# Tuning a minibinder against a Roadblock/LAMTOR2 domain

The target, from a Microbacterium Roadblock/LAMTOR2 domain-containing protein: MSTALHQDADVIALATDVLGAFAAHSTSLTYASVLTDDGFEVASQHGAVAQNGGRFASIASSLQALGEAAVRELRLGGASSVLVFSDAGHIVQVRVEGSTLVLAALFGSGETLGHALALARRAASDLGRSLPRTG

The starting 72-residue minibinder: SPEEEYARRVYRKADEIIERYERAGMVDDSLYKILKVLVYAARIVEDPRDKRKILGVIARNVEQLDKELAAQ

Backbone model:
Amino acid sequence: MSTALHQDADVIALATDVLGAFAAHSTSLTYASVLTDDGFEVASQHGAVAQNGGRFASIASSLQALGEAAVRELRLGGASSVLVFSDAGHIVQVRVEGSTLVLAALFGSGETLGHALALARRAASDLGRSLPRTG
Amino acid sequence: SPEEEYARRVYRKADEIIERYERAGMVDDSLYKILKVLVYAARIVEDPRDKRKILGVIARNVEQLDKELAAQ
């Protein structure tokens, strides 16, 4: 029997701290979440605009799963990020290496993709190093 | 097999919520459309790890769509 990560208080606290630091370095973050592979929210950080967290989690987990399957099919290794550029903002998602967690974030159009990706990769790396080792 | 039984249950639940959305005329809903894509992907993806992840995402999306329909 395994404890679901989105119900593990230590994991929730670590993810919350990482998202707080992540948000502090962003200029246009509107929403961020740490999700399990199948879309359960571990922690979230809200920006100025309210978001439907359940709906965001469903969208983000779907994109990540399809992206990772596509990368495997095309023999590009394991997908570590999914990026969607749009006129009003960007979706940036990064696999937390060595885990079943994904950091997913929604930025406004004022954040450059390079900066958003760098922040997200740093946050995912920080979280991955902080996770307790489990069997 | 247990994995095949799980997949069958997930597909059944997905088909049920898809049908309910279609009967309600909610066919423009983006998450409904995404669910249909996921069901197709789960059936054609060969790697069992990828298939399992997609099935889990389907199950979660079904839960979300069910909540949203109940809130109508």

The site on the target comprised a helical stretch from G54 to E73, nearby N52 and R75, and a loop from D37 to F40. Small residues such as S58, S62 and A69 lay between the charges of R55 and R72. The binder faced this surface with its second and third helices and adjoining loops.

All structures and binding effects here were computed, not measured, and may be mistaken. Each mutant was built on, and compared with, the best design up to that point, called the working design.

## Mutant 1: N61D

Binder N61, in helix 3, hydrogen-bonded to target S58 and S62. Applied to this binder, N61D was predicted to be detrimental to binding.

Aspartate still bonded to these serines and rested against S58, so the contacts alone did not explain the decline. Burying a charge in place of a neutral amide may have been costly.

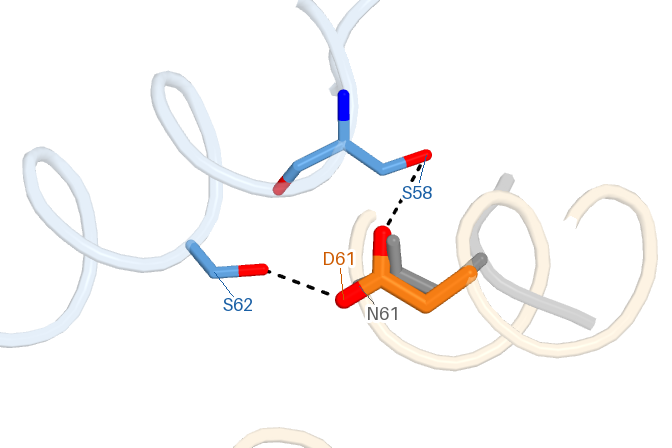
N61D beside target S58 and S62, with the old side chain gray, the new one orange and target residues blue. Dashes in these pictures mark polar contacts in a single prediction; the text follows the consensus of the predictions, so the two can differ.

## Mutant 2: A41L + V57P

Binder A41, in helix 2, grazed target L66, while V57, in helix 3, sat against target D38, S61 and S62. Predicted binding fell sharply with A41L + V57P.

No reliable bound arrangement emerged. Proline lacks the backbone NH that a helix needs and may have distorted helix 3, though crowding by leucine could also have contributed.

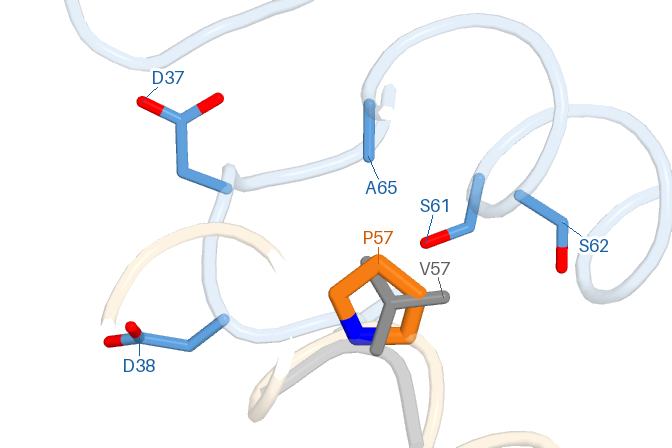
V57P with target D37, D38, S61, S62 and A65.

## Mutant 3: R60F

Binder R60, in helix 3, lay along target D38, G39 and F40 and hydrogen-bonded to the G39 backbone. With R60F engineered in, the target was expected to find the binder an essentially unchanged partner.

Phenylalanine covered the same loop and reached target A57 and S58. The bond to G39 disappeared, as did binder N61's bond to S58. Broader packing perhaps offset these losses.

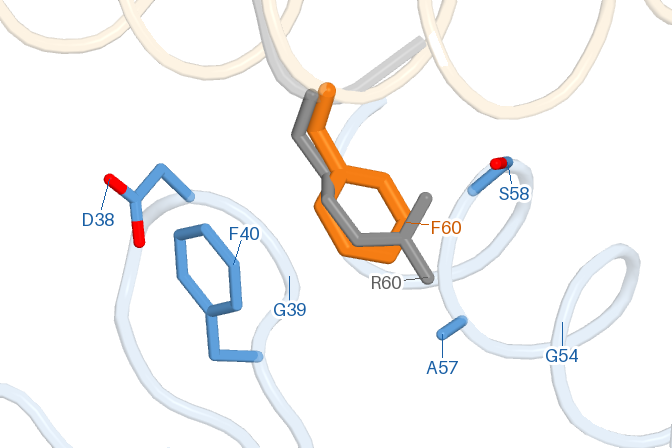
R60F among target D38, G39, F40, A57 and S58.

## Mutant 4: R60K

Lysine next replaced the same loop-contacting arginine, keeping its charge. R60K was predicted to be roughly neutral for binding.

Lysine lay against target D38, G39 and F40 without the backbone bond. Together with R60F, this suggested that covering the loop mattered more than bonding to it.

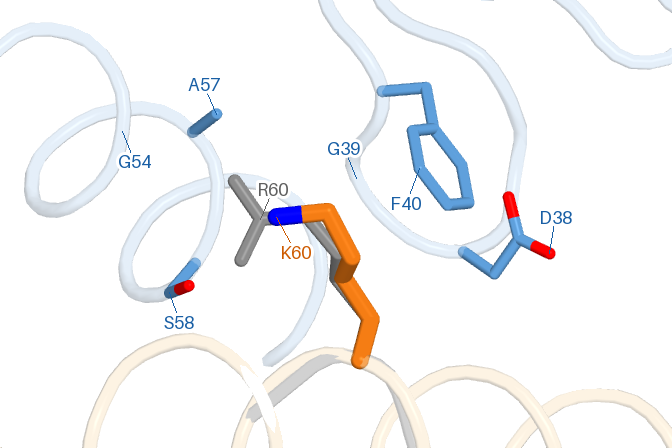
R60K beside target D38, G39 and F40.

## Mutant 5: V45L + E68Q

Binder V45, in a loop, lightly brushed target A69. Binder E68, in helix 3, leaned on target R55 and formed a salt bridge with it. In the model, V45L + E68Q sent binding down.

Leucine made fuller contact with A69, and glutamine stayed against R55 with a hydrogen bond. Losing the charge pair was a plausible cause, but the swaps were not separated.

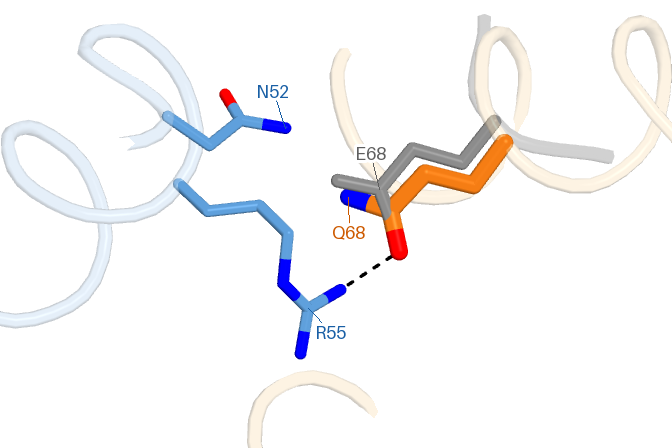
E68Q near target N52 and R55.

## Mutant 6: N61H

Histidine replaced the binder asparagine that bonded to target S58 and S62. Given N61H, the target was predicted to find the binder a looser partner.

Histidine bonded to S62 but merely rested against S58, while binder L31 gained contact with target I59. Since aspartate had also fared worse, the position seemed to suit a small, neutral amide.

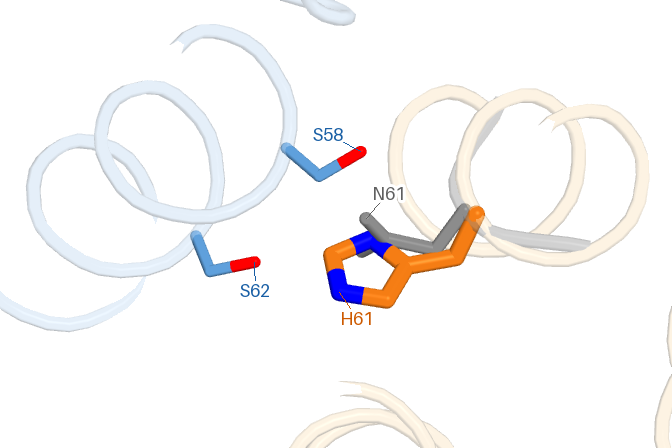
N61H with target S58 and S62.

## Mutant 7: L31Q

Binder L31, in helix 2, nestled against target R55 and S58. L31Q was predicted to be highly detrimental to binding.

The model could no longer place the binder with confidence. Leucine probably supplied a hydrophobic anchor against the aliphatic stem of R55 and its surroundings, which polar glutamine could not replace.

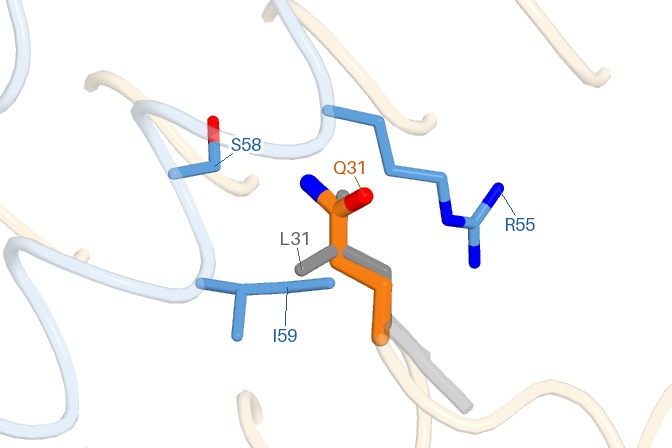
L31Q beside target R55, S58 and I59.

## Mutant 8: K53R + E63D

In helix 3, binder K53 touched target D37 and formed a salt bridge with target E68, but lay near the target's positive R72 and R95. Binder E63 skimmed target F40. Computed binding stayed about level with K53R + E63D.

Arginine added a salt bridge to D37 while keeping the same positive neighbors, and aspartate made no lasting target contact. Repulsion may have limited the value of the extra pairing.

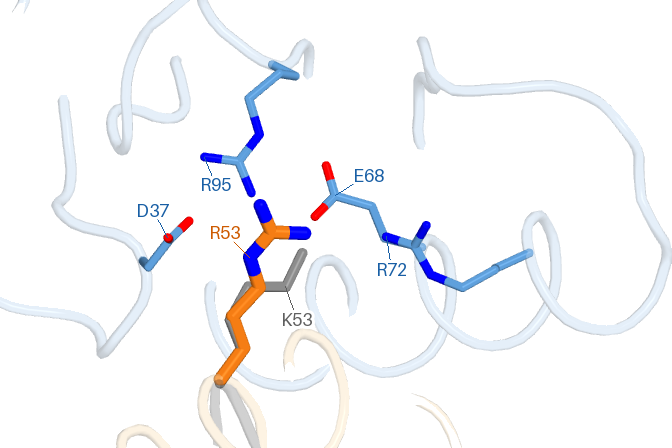
K53R among target D37, E68, R72 and R95.

## Mutant 9: R49F + R60Y

Binder R49, in helix 3, sat near the similarly charged target R72, and binder R60 covered the D38–F40 loop. Carrying R49F + R60Y, the binder was expected to hold the target more loosely.

F49 did not engage the target. Y60 touched target G39, F40, A57 and S58 but not D38, and binder N61 lost its bond to S58. Because phenylalanine had been tolerated at 60, either the added hydroxyl or the swap at 49 could have been responsible.

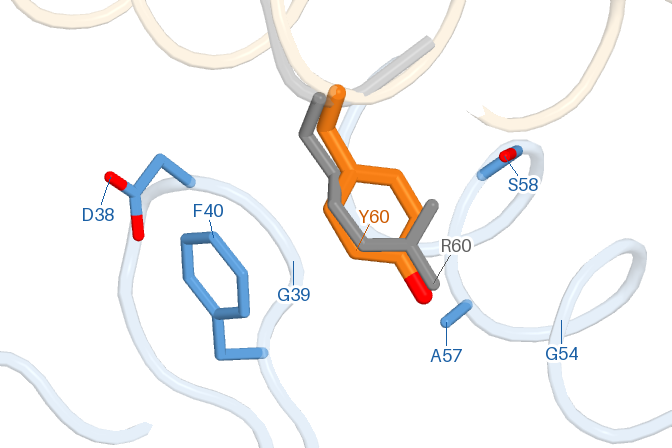
R60Y with target D38, G39, F40, A57 and S58.

## Mutant 10: E68L

This swap changed only binder E68, the salt-bridge partner of target R55. E68L was predicted to harm binding.

Leucine made no persistent target contact, and binder N61's bond to target S58 disappeared. This supported the inference from mutant 5 that a negative charge was useful here.

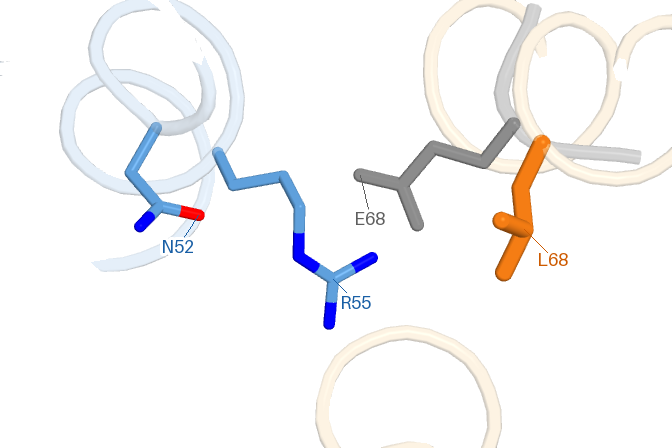
E68L near target N52 and R55.

## Mutant 11: R60E + E68W

Binder R60 lay on the target's acidic loop, and binder E68 paired with target R55. With R60E + E68W, modelled binding dropped steeply.

No dependable complex was found. Glutamate may have been repelled by target D38, while tryptophan removed the charge that paired with R55. Their separate effects remained unknown.

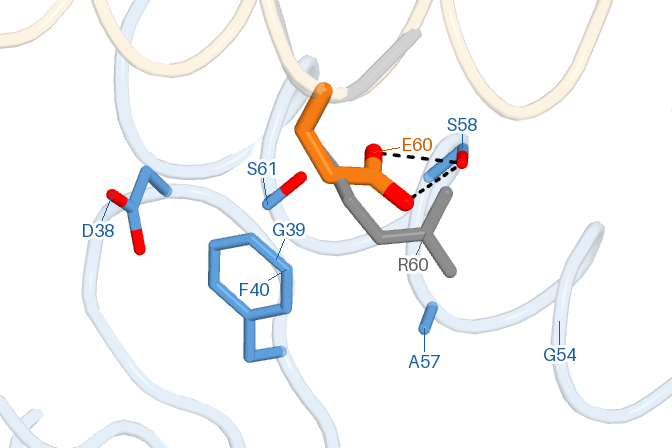
R60E beside target D38, G39, F40 and neighboring helix residues.

## Mutant 12: V27T + K53T

Binder V27, in a loop, had no regular target contact. Binder K53 touched target D37 and paired with target E68, close to target R72 and R95. With V27T + K53T, the target was predicted to find the binder a tighter partner, and this mutant became the working design.

T27 stayed clear of the target. T53 still touched D37 but shed both the salt bridge and the repulsion, and binder R60 gained a hydrogen bond to the target G54 backbone. Relief of repulsion would fit the neutral result with arginine at 53, although V27T might have contributed.

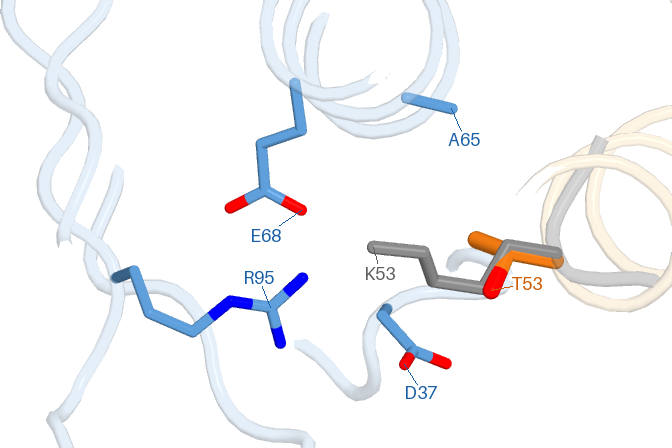
K53T with target D37, A65, E68 and R95.

## Mutant 13: E46K

Binder E46, in the loop before helix 3, had no sustained contact with the target. E46K was predicted to be beneficial for binding and was carried forward.

Lysine formed a salt bridge with target E73, while binder T53 lost touch with target D37. Offering a complementary charge to an acidic residue at the site's edge probably accounted for the gain.

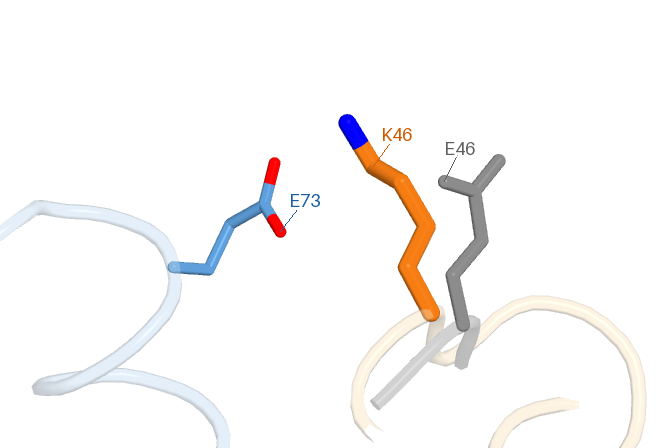
E46K beside target E73.

## Mutant 14: I54Y + V57N

In helix 3, binder I54 only brushed target A65 and A69, while V57 rested against target D38, S61 and S62. Predicted binding went down a long way with I54Y + V57N.

Tyrosine pressed against target A65 and L66. Asparagine hydrogen-bonded to target S61 and the backbone of D37 and S62. Other contacts appeared, but binder L31 lost target R55, and binder D47 lost target R72, salt bridge included. The bulky ring or the polar amide may have shifted the binder, at a cost the new contacts did not repay.

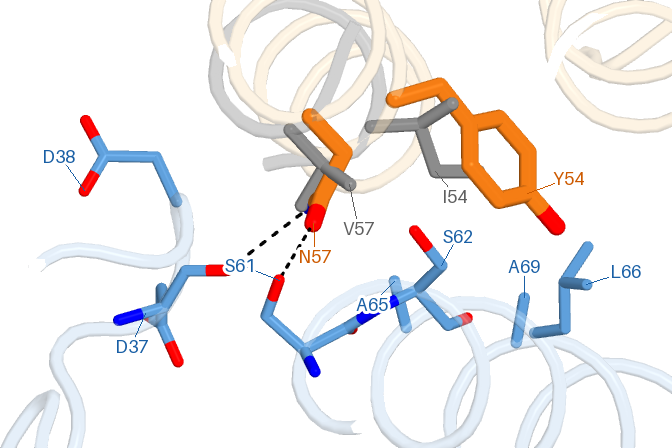
I54Y + V57N facing target D37, D38, S61, S62, A65, L66 and A69.

## Mutant 15: S30A + D47F

Binder S30, in helix 2, grazed target R55. Binder D47, in a loop, lay against target R72 and formed a salt bridge with it. S30A + D47F was expected to make the binder a tighter partner, and both swaps joined the working design.

A30 still only grazed R55. F47 lay against R72, as binder R49 now did too, while binder E68 kept its charge pairing with R55 but lost close packing. An aromatic ring can pack favorably against arginine, and binder D50 still supplied a counter-charge. Alanine might also have helped by stabilizing helix 2.

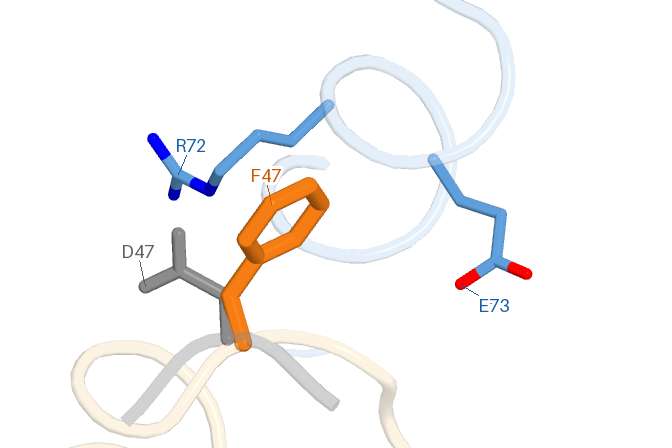
D47F beside target R72 and E73.

## Mutant 16: I34S + N61F

Binder I34, in helix 2, lightly touched target I59 and S62, while binder N61 bonded to target S58 and S62. I34S + N61F was predicted to be severely detrimental to binding.

The binder had no convincing modelled position on the target. Phenylalanine could not hydrogen-bond to the serines and may have crowded them, consistent with the earlier preference for asparagine. Serine at 34 may also have weakened hydrophobic packing.

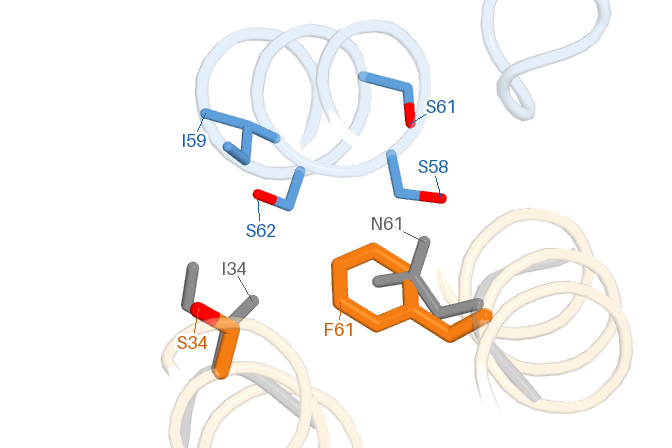
I34S + N61F facing target S58, I59, S61 and S62.

## Mutant 17: D29A

Binder D29, in the loop before helix 2, formed a salt bridge with target R55. Computed binding declined greatly with D29A.

Alanine did not engage the target, and binder R60 lost hydrogen bonds to target S58 and the G54 backbone. New contacts from binder K46 and F47 to target E73, and from binder Q64 to target S58, did not compensate. The salt bridge probably helped to seat the whole binder.

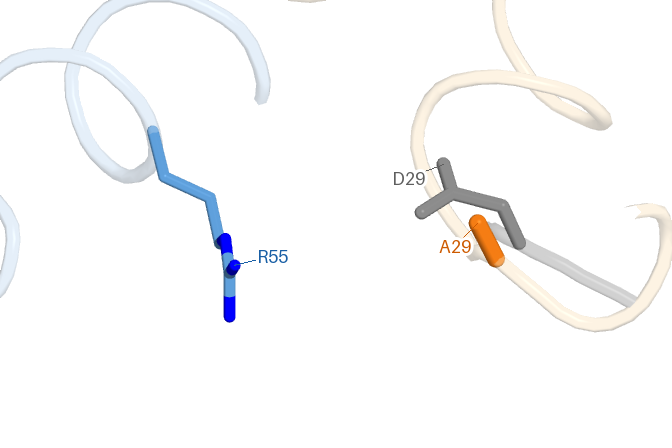
D29A beside target R55.

## What the target wants from a binder

Mutant 15 was the best design overall, carrying V27T + S30A + E46K + D47F + K53T. It was predicted to bind far better than the starting design, with a confidently modelled interface.

Its sequence: SPEEEYARRVYRKADEIIERYERAGMTDDALYKILKVLVYAARIVKFPRDKRTILGVIARNVEQLDKELAAQ

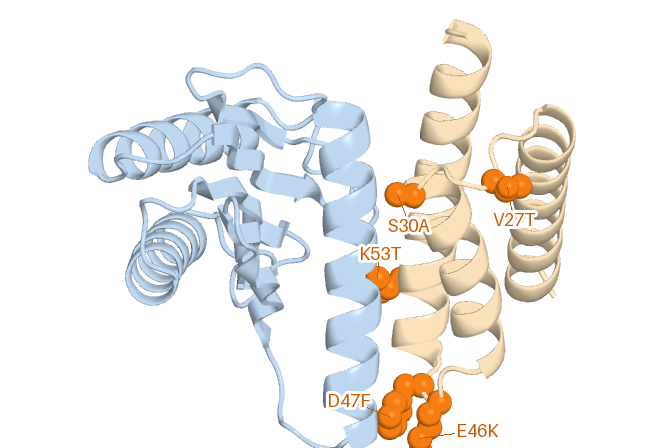
The final complex, with the target pale blue, the binder pale orange and side chains differing from the start as orange spheres.

Around target R55, the predictions favored acidic residues at binder positions 29 and 68 and a hydrophobic leucine at 31. In the middle of the site, they favored a neutral asparagine at binder 61 for target S58 and S62. Binder V57 and L38 supplied nonpolar packing nearby, though V57 was changed only in pairs and L38 never. Binder position 60 accepted arginine, lysine or phenylalanine over the target's D38–F40 loop.

Toward target R72 and E73, the predictions favored lysine at binder 46, alongside the untested D50. Phenylalanine at 47 and a short, uncharged residue at 53 also appeared suitable, although each arrived with a second swap.

The predictions argued against removing the acids that faced target R55, making binder 31 polar, or placing charge or bulk at 61. Paired swaps further cautioned against proline or asparagine at binder 57, a large ring at 54 and an acid at 60.